Side-chain swaps in an antibody Fv designed against an EH domain-containing protein

The target was an EH domain-containing protein from perching birds (Passeriformes), possibly a single domain of it. The site spanned helices bearing basic and hydrophobic side chains, along with neighbouring loop residues.

Target sequence: MKDKAKYDEIFYGLAPDGGKLSGRRAKGWMVASNLPSSVLGRIWQLSDVDRDGMLDHEEFALAGHLIGAKLEGRGLPADLPPRLVPPSKRRHKGSAE

Starting Fv: VH: QVQLQQSGDDLVKPGASVKLSCKASGYTFTDYNMDWIKQRPGQGLEWIGRIIIGNGKTYYNEIFKGKATLTVDISSSTAYIQLSSLSSEDSAVYFCARLDALFGVFLYWGQGTSVTVSS VL: DIQMTQSPASLSASVGETVTITCRTSGDSDNDLAWYQQKQGKSPQLLVYNADVLADGVPSRFSGSGSVTQYTLKISSLQPEDFGNYYCQHSGDTHFTFGGGTKVEIK

A model of the two together, with the target as the first chain:
Amino acid sequence: MKDKAKYDEIFYGLAPDGGKLSGRRAKGWMVASNLPSSVLGRIWQLSDVDRDGMLDHEEFALAGHLIGAKLEGRGLPADLPPRLVPPSKRRHKGSAE
Amino acid sequence: QVQLQQSGDDLVKPGASVKLSCKASGYTFTDYNMDWIKQRPGQGLEWIGRIIIGNGKTYYNEIFKGKATLTVDISSSTAYIQLSSLSSEDSAVYFCARLDALFGVFLYWGQGTSVTVSS
Amino acid sequence: DIQMTQSPASLSASVGETVTITCRTSGDSDNDLAWYQQKQGKSPQLLVYNADVLADGVPSRFSGSGSVTQYTLKISSLQPEDFGNYYCQHSGDTHFTFGGGTKVEIK
């Protein structure tokens, strides 16, 4: 992931709890991008790969990447492509989850 | 279109348990989490808790621990709340609502299920 | 947890009037504040989120404002369909809290 160390610094500066950020804690940073709220909601949903309602540092970096892509005028994918799925979140073929 | 269809109203006796359902449609069930909200007759709204659909993890308002149990059946796209040791204070309408995790709001609600506890 | 004080508990107003409902929080809420309308016998409907962002499809006569510990819902030019109860809601990291509600009745 491009710029992972930059996003990790921001992530830990937002005071994660148990290695996770809630939407409340991440909202100010995401809203500062000036992207529309509907777009930010979609970015959150794409970035929360394990669907726990919070972002760990890998998912946060993914959100930062998607924000950057959107600010550069690129579209959001309908589904997260496999290459963007954080390594720790990738499904093994045949895995139950 | 997103729909949350709740089970029919119940009349139950004190001391019993009841299990209410909330069937989701119009979206990928595991993409969002589900919260439950209580409303006693003529009273305001009270947050009960949340279930993380993808893994079954739950968060409860402290006053509902031991009273409410949230579960999910992913294969039927259905969330459940079980209420135990019912008393008159449990007589209420119970709503399910889909969480928007970034903004912490509920855009989509079920129609509510009324539970009446009577001797 | 953030405690919520919503006022007034009830109000009566005529069609066409402007009404204001206030929600005070026990601590800095960082705009984690939403407003809902609930008509009798119905489920709540989101009006405003993030303190001042109008939800899709909500008439522009509704507006939210405020910051830190004091937040306001304003209904300009009250319409007959605006009757009902209004609730503020604070969203913490995991725990959510609703205000006590405001009943809006036609005079």

All structures and effects on binding described here were inferred by computation, not observed. Numbering is sequential along each chain and follows no antibody scheme. Binder residues are marked heavy or light, and all others belong to the target. Each mutant was made from the best design at that point, called the parent, and its swaps were carried forward only where stated.

The first mutant combined heavy A101L and light D28Y. The alanine, in CDR-H3, had rested against target W44, while the aspartate, in CDR-L1, had no steady partner. With both swaps, the modelled complex seemed more loosely bound. No reliable pose emerged. Leucine may have crowded W44, but its effect could not be separated from that of the tyrosine.

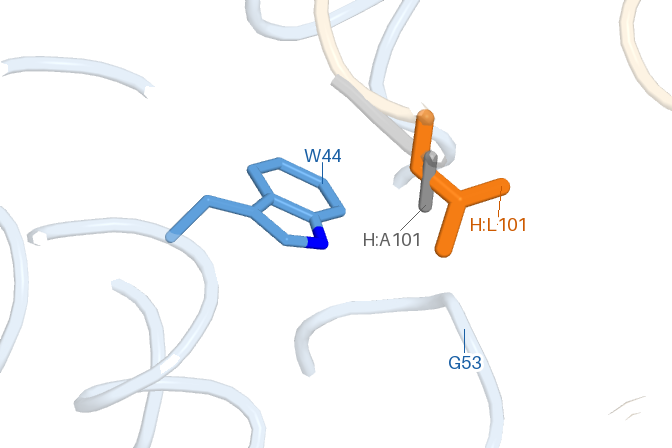
Heavy A101L is shown beside target W44 and G53, with the old side chain gray, the new one orange and target residues blue. These views use one predicted model apiece and draw its polar contacts as dashes; the text follows the consensus of the predictions, so the two can differ.

Heavy I52N and heavy F103Y replaced a CDR-H2 isoleucine that touched target D52 and a CDR-H3 phenylalanine that lay against K27, V31 and S37. In sum, the pair was a predicted setback. The asparagine hydrogen-bonded to the R51 backbone in place of the D52 packing, and the tyrosine kept K27 and S37 but lost V31. The new bond may not have repaid the lost packing.

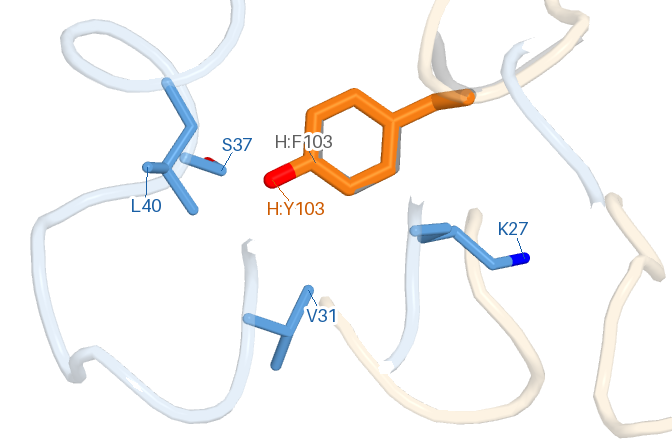
Heavy F103Y is shown with target K27, V31, S37 and L40.

Light G92Y put a large ring on a CDR-L3 glycine that had only grazed target R24. Against the parent, the swap was predicted to leave the Fv a far poorer binder. The complex could not be modelled with confidence. The position may have lacked room, or the loop may have needed glycine's backbone flexibility.

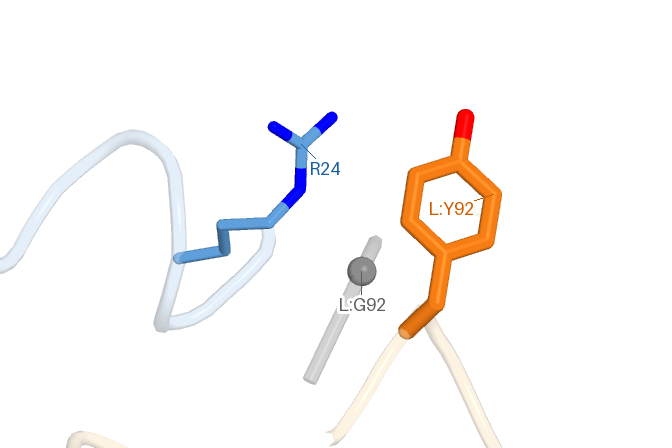
Light G92Y is shown with target R24.

Heavy A101N placed an amide where alanine had touched target W44. Predicted binding strength seemed about level with that of the parent, which was retained. The asparagine lay against both W44 and G53, so a somewhat larger polar group apparently fitted, although the added contact brought no clear benefit.

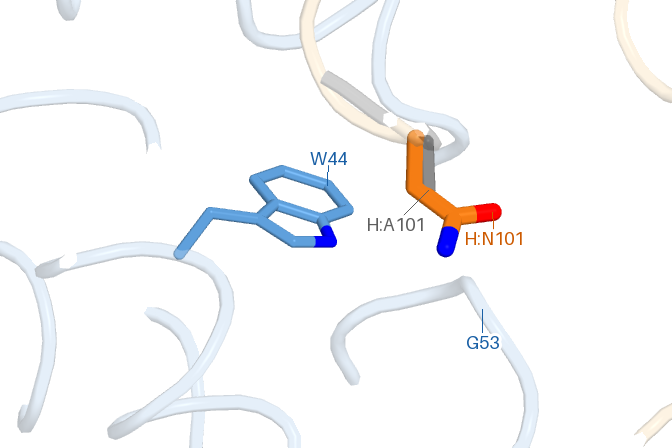
Heavy A101N is shown with target W44 and G53.

Heavy A101S added just a hydroxyl to the same alanine beside target W44. With this swap, the modelled complex seemed more tightly bound, and the mutant became the parent. Serine touched W44 and G53, as asparagine had, so the contacts alone did not explain the difference. A small polar side chain may have reached both residues with less crowding.

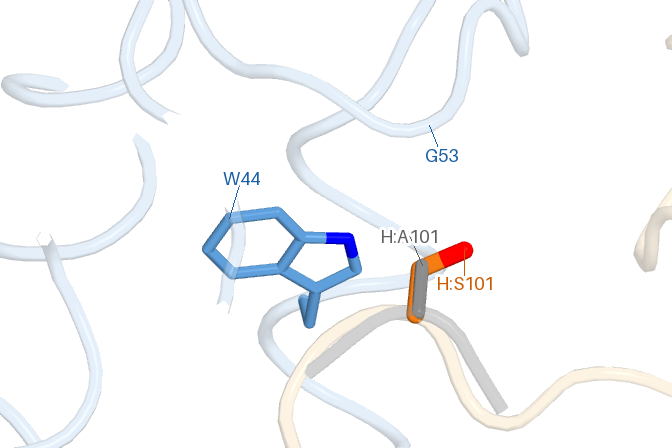
Heavy A101S is shown with target W44 and G53.

Light N50Q lengthened a CDR-L2 side chain that had rested on target K27 and hydrogen-bonded to it. The predicted result was a setback. Glutamine still touched K27 but lost the bond, and the backbone hydrogen bond from light N31 to K27 also disappeared. One extra methylene probably upset the arrangement of polar groups around the lysine.

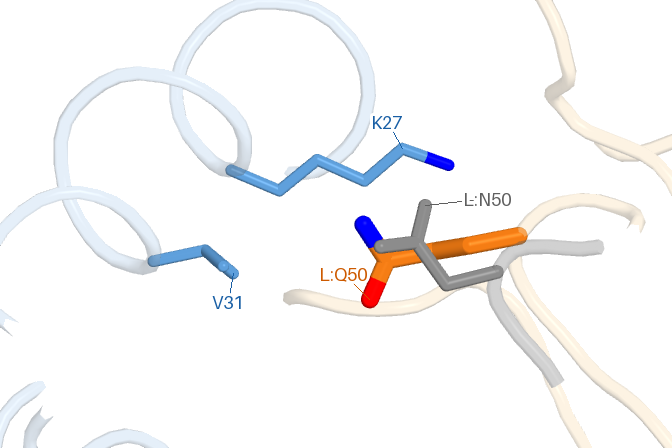
Light N50Q is shown with target K27 and V31.

Heavy D31S removed a charge from CDR-H1, where the aspartate had formed a salt bridge with target R51 and had both touched and hydrogen-bonded to Q45. Relative to the parent, the mutant was predicted to be a poorer binder. Serine preserved the Q45 contacts, which pointed to the missing salt bridge as the likely cost.

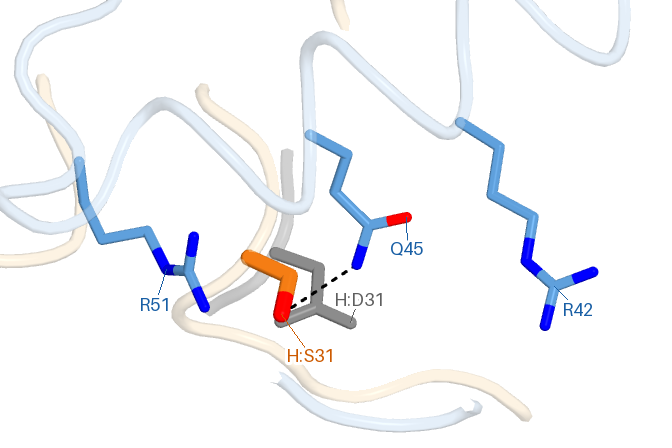
Heavy D31S is shown with target R42, Q45 and R51.

Heavy F103L exchanged the ring lying across target K27, V31 and S37 for a branched aliphatic group. Computed binding strength seemed far lower than for the parent. No dependable pose was found. Because leucine is also hydrophobic, the result suggested that this patch needed the reach or flat face of an aromatic ring.

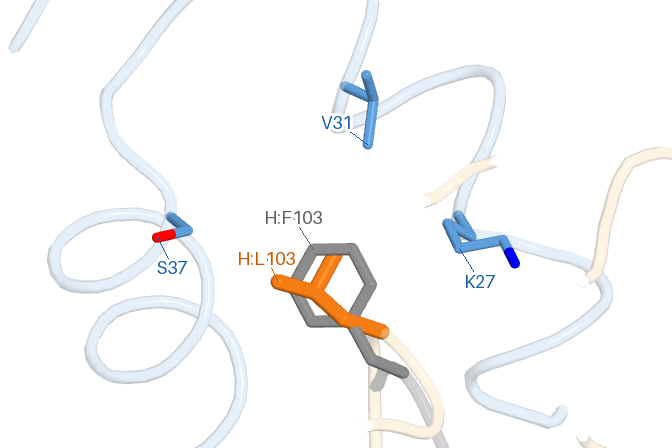
Heavy F103L is shown with target K27, V31 and S37.

Heavy L102G was paired with light S91L. The CDR-H3 leucine had nestled among target G23, K27, M30, L40 and W44, whereas the CDR-L3 serine had only brushed R24. With these swaps, the predicted complex seemed much more loosely bound. Its geometry was uncertain. Glycine would have left a largely hydrophobic pocket empty, although the added bulk in the light chain may also have contributed.

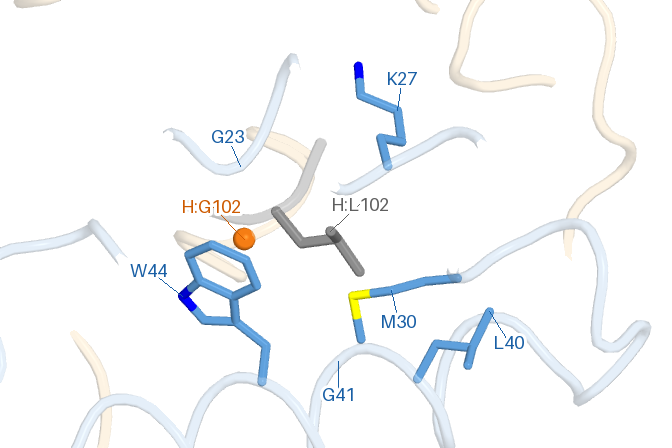
Heavy L102G is shown with target G23, K27, M30, L40, G41 and W44.

Heavy I52L, light D28N and light G92A were made together. In the parent, the isoleucine had leaned on target D52, and the other two residues had skimmed R24. Overall, the combination was a large predicted setback. Leucine scarcely reached D52, asparagine still skimmed R24, and alanine had no stable contact. Elsewhere, heavy S101 lost its packing on W44, and light D93 lost its packing and salt bridge with R25. These chemically mild swaps may have shifted the Fv on the site, but none could be blamed individually.

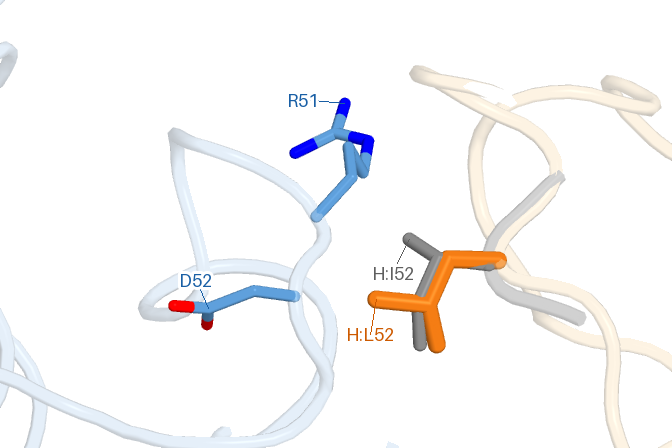
Heavy I52L is shown with target R51 and D52.

Heavy L102F, light Y49N and light N50V altered the pocket leucine, a framework tyrosine on target S37 and the asparagine on K27. The latter two had each made a hydrogen bond there. Against the parent, the swaps were predicted to yield a far poorer binder. The Fv could not be placed reliably. Phenylalanine may have overfilled the pocket, and valine's side chain could not hydrogen-bond to K27, but neither cause was isolated.

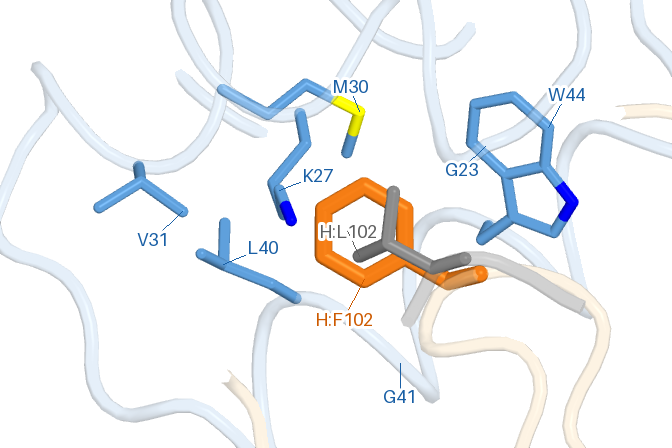
Heavy L102F is shown with target G23, K27, M30, V31, L40, G41 and W44.

Heavy Y32F was combined with light D93N. The CDR-H1 tyrosine had touched and hydrogen-bonded to target Q45, while the CDR-L3 aspartate had hydrogen-bonded to S22 and formed salt bridges with R24 and R25. Predicted binding strength seemed lower than for the parent. Phenylalanine stayed on Q45 without the bond, and asparagine held S22 but lost both arginines. Removing a charge beside this basic patch was a plausible cause, though the missing hydroxyl may also have mattered.

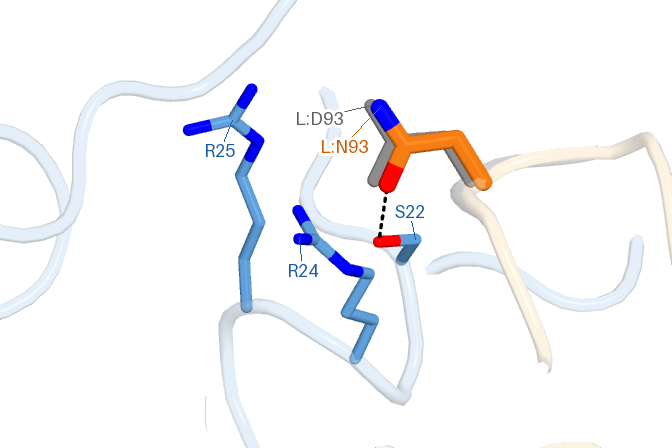
Light D93N is shown with target S22, R24 and R25.

Heavy G54A added a methyl group to a CDR-H2 glycine that had no consistent target contact. With this swap, the computed complex seemed more tightly bound, and the alanine was carried forward. It only grazed target D50 and R51. Heavy D31 gained packing on R51 and lost a hydrogen bond to Q45, while heavy L102 lost touch with G23. These mixed changes offered no clear explanation, although alanine may have steadied the loop.

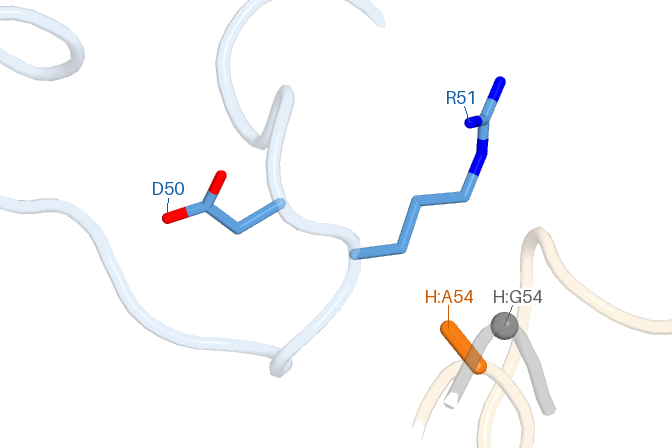
Heavy G54A is shown with target D50 and R51.

Heavy L102D introduced a carboxylate where leucine had sat among target K27, M30, L40 and W44. The prediction amounted to a severe setback. No trustworthy pose was obtained. Despite the nearby lysine, the pocket was mostly nonpolar, and burying a charge there would probably have meant shedding water with little in return.

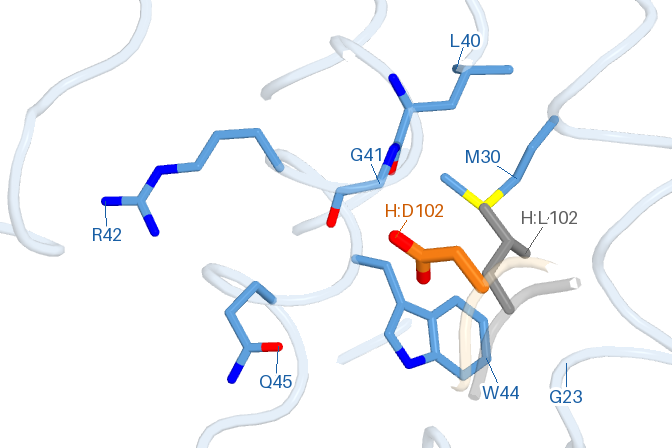
Heavy L102D, laid onto the parent's pose, is shown with target G23, M30, L40, G41, R42, W44 and Q45.

Heavy D31W, heavy L102N and light D93F replaced, respectively, the aspartate paired with target R51, the pocket leucine, and the aspartate paired with R24 and R25. Compared with the parent, the mutant was expected to be a much poorer binder. Its contacts could not be established. The loss of acidic partners for three arginines, together with a polar amide in the pocket, offered a likely joint explanation.

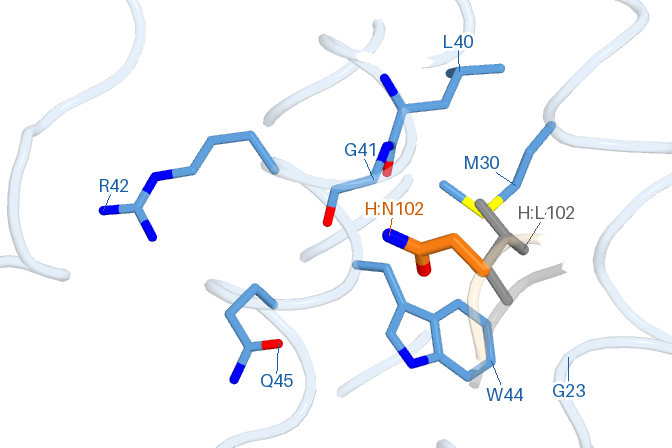
Heavy L102N, laid onto the parent's pose, is shown with target G23, M30, L40, G41, R42, W44 and Q45.

Heavy F103W enlarged the ring on target K27, V31 and S37, while light Y49F removed the hydroxyl from the tyrosine hydrogen-bonded to S37. Modelled binding strength seemed higher than for the parent, and both swaps were kept. Tryptophan retained the old contacts and also reached L40, and light F49 stayed on S37 without the bond. Heavy S101 traded its packing on W44 for a hydrogen bond to it. Broader coverage of the hydrophobic patch may have helped, although neither swap was tested alone.

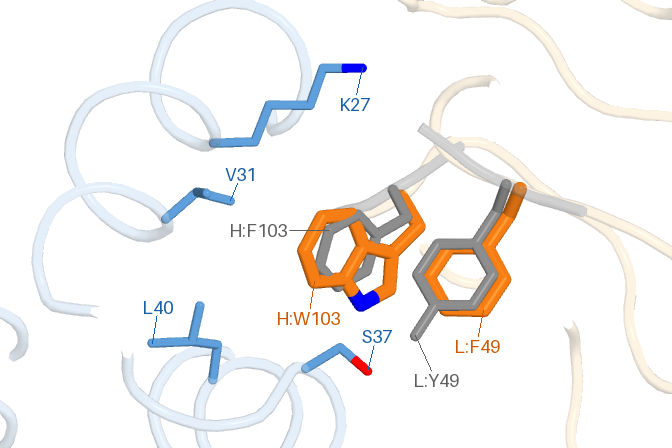
Heavy F103W and light Y49F are shown with target K27, V31, S37 and L40.

Heavy N33L and light D30G were combined with the reversion light F49Y. The CDR-H1 asparagine had lightly touched target R51, D52 and G53, the CDR-L1 aspartate had brushed K27, and the phenylalanine had rested on S37. Taken together, the swaps were a predicted improvement, and all were adopted. Leucine settled against D52 and G53, glycine made no lasting contact, and tyrosine lay on S37 without regaining its hydrogen bond. Closer packing on the target loop was a possible reason, but the individual contributions were unresolved.

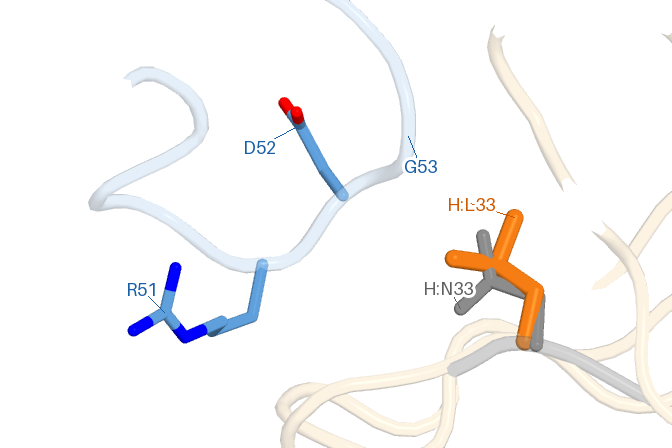
Heavy N33L is shown with target R51, D52 and G53.

This mutant was the best design overall. It had a confidently modelled interface and was predicted to bind far better than the starting Fv, from which it differed by heavy N33L, heavy G54A, heavy A101S, heavy F103W and light D30G.

Final Fv: VH: QVQLQQSGDDLVKPGASVKLSCKASGYTFTDYLMDWIKQRPGQGLEWIGRIIIANGKTYYNEIFKGKATLTVDISSSTAYIQLSSLSSEDSAVYFCARLDSLWGVFLYWGQGTSVTVSS VL: DIQMTQSPASLSASVGETVTITCRTSGDSGNDLAWYQQKQGKSPQLLVYNADVLADGVPSRFSGSGSVTQYTLKISSLQPEDFGNYYCQHSGDTHFTFGGGTKVEIK

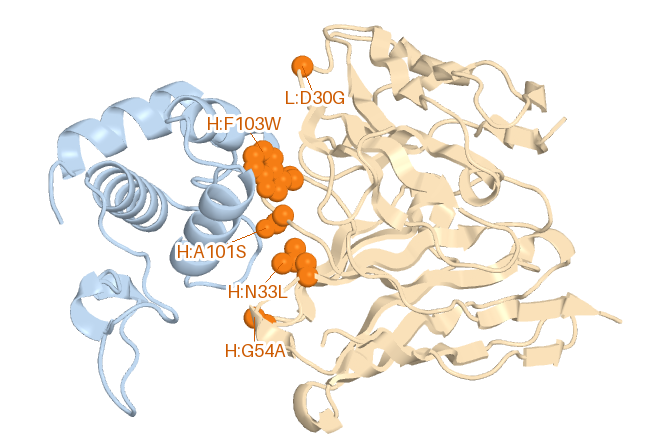
The whole final complex is shown with the target pale blue, the binder pale orange and the side chains that differ from the start as orange spheres.

The predictions favored a hydrophobic centre supplied by CDR-H3. This meant leucine at heavy 102 against target M30, L40 and W44, an aromatic ring at heavy 103 across K27, V31 and S37 (tryptophan in the best design), and a small polar serine at heavy 101. Against the target loop from D50 to G53, the favored combination was nonpolar, with leucine at heavy 33, isoleucine at heavy 52 and alanine at heavy 54.

Around that centre, the predictions favored acidic partners for the target's basic residues: heavy D31 for R51 and light D93 for R24 and R25. Light D32, which was never varied, bridged R24 and K27. The short amide of light N50 suited K27, and either tyrosine or phenylalanine at light 49 covered S37. The changes to avoid were a negative charge at heavy 102, loss of the ring at heavy 103, loss of the acid at heavy 31, a longer amide at light 50 and bulk at light 92. The other swaps at heavy 102, and those at heavy 52 and light 93, were also disfavored, though they were tested only in combination.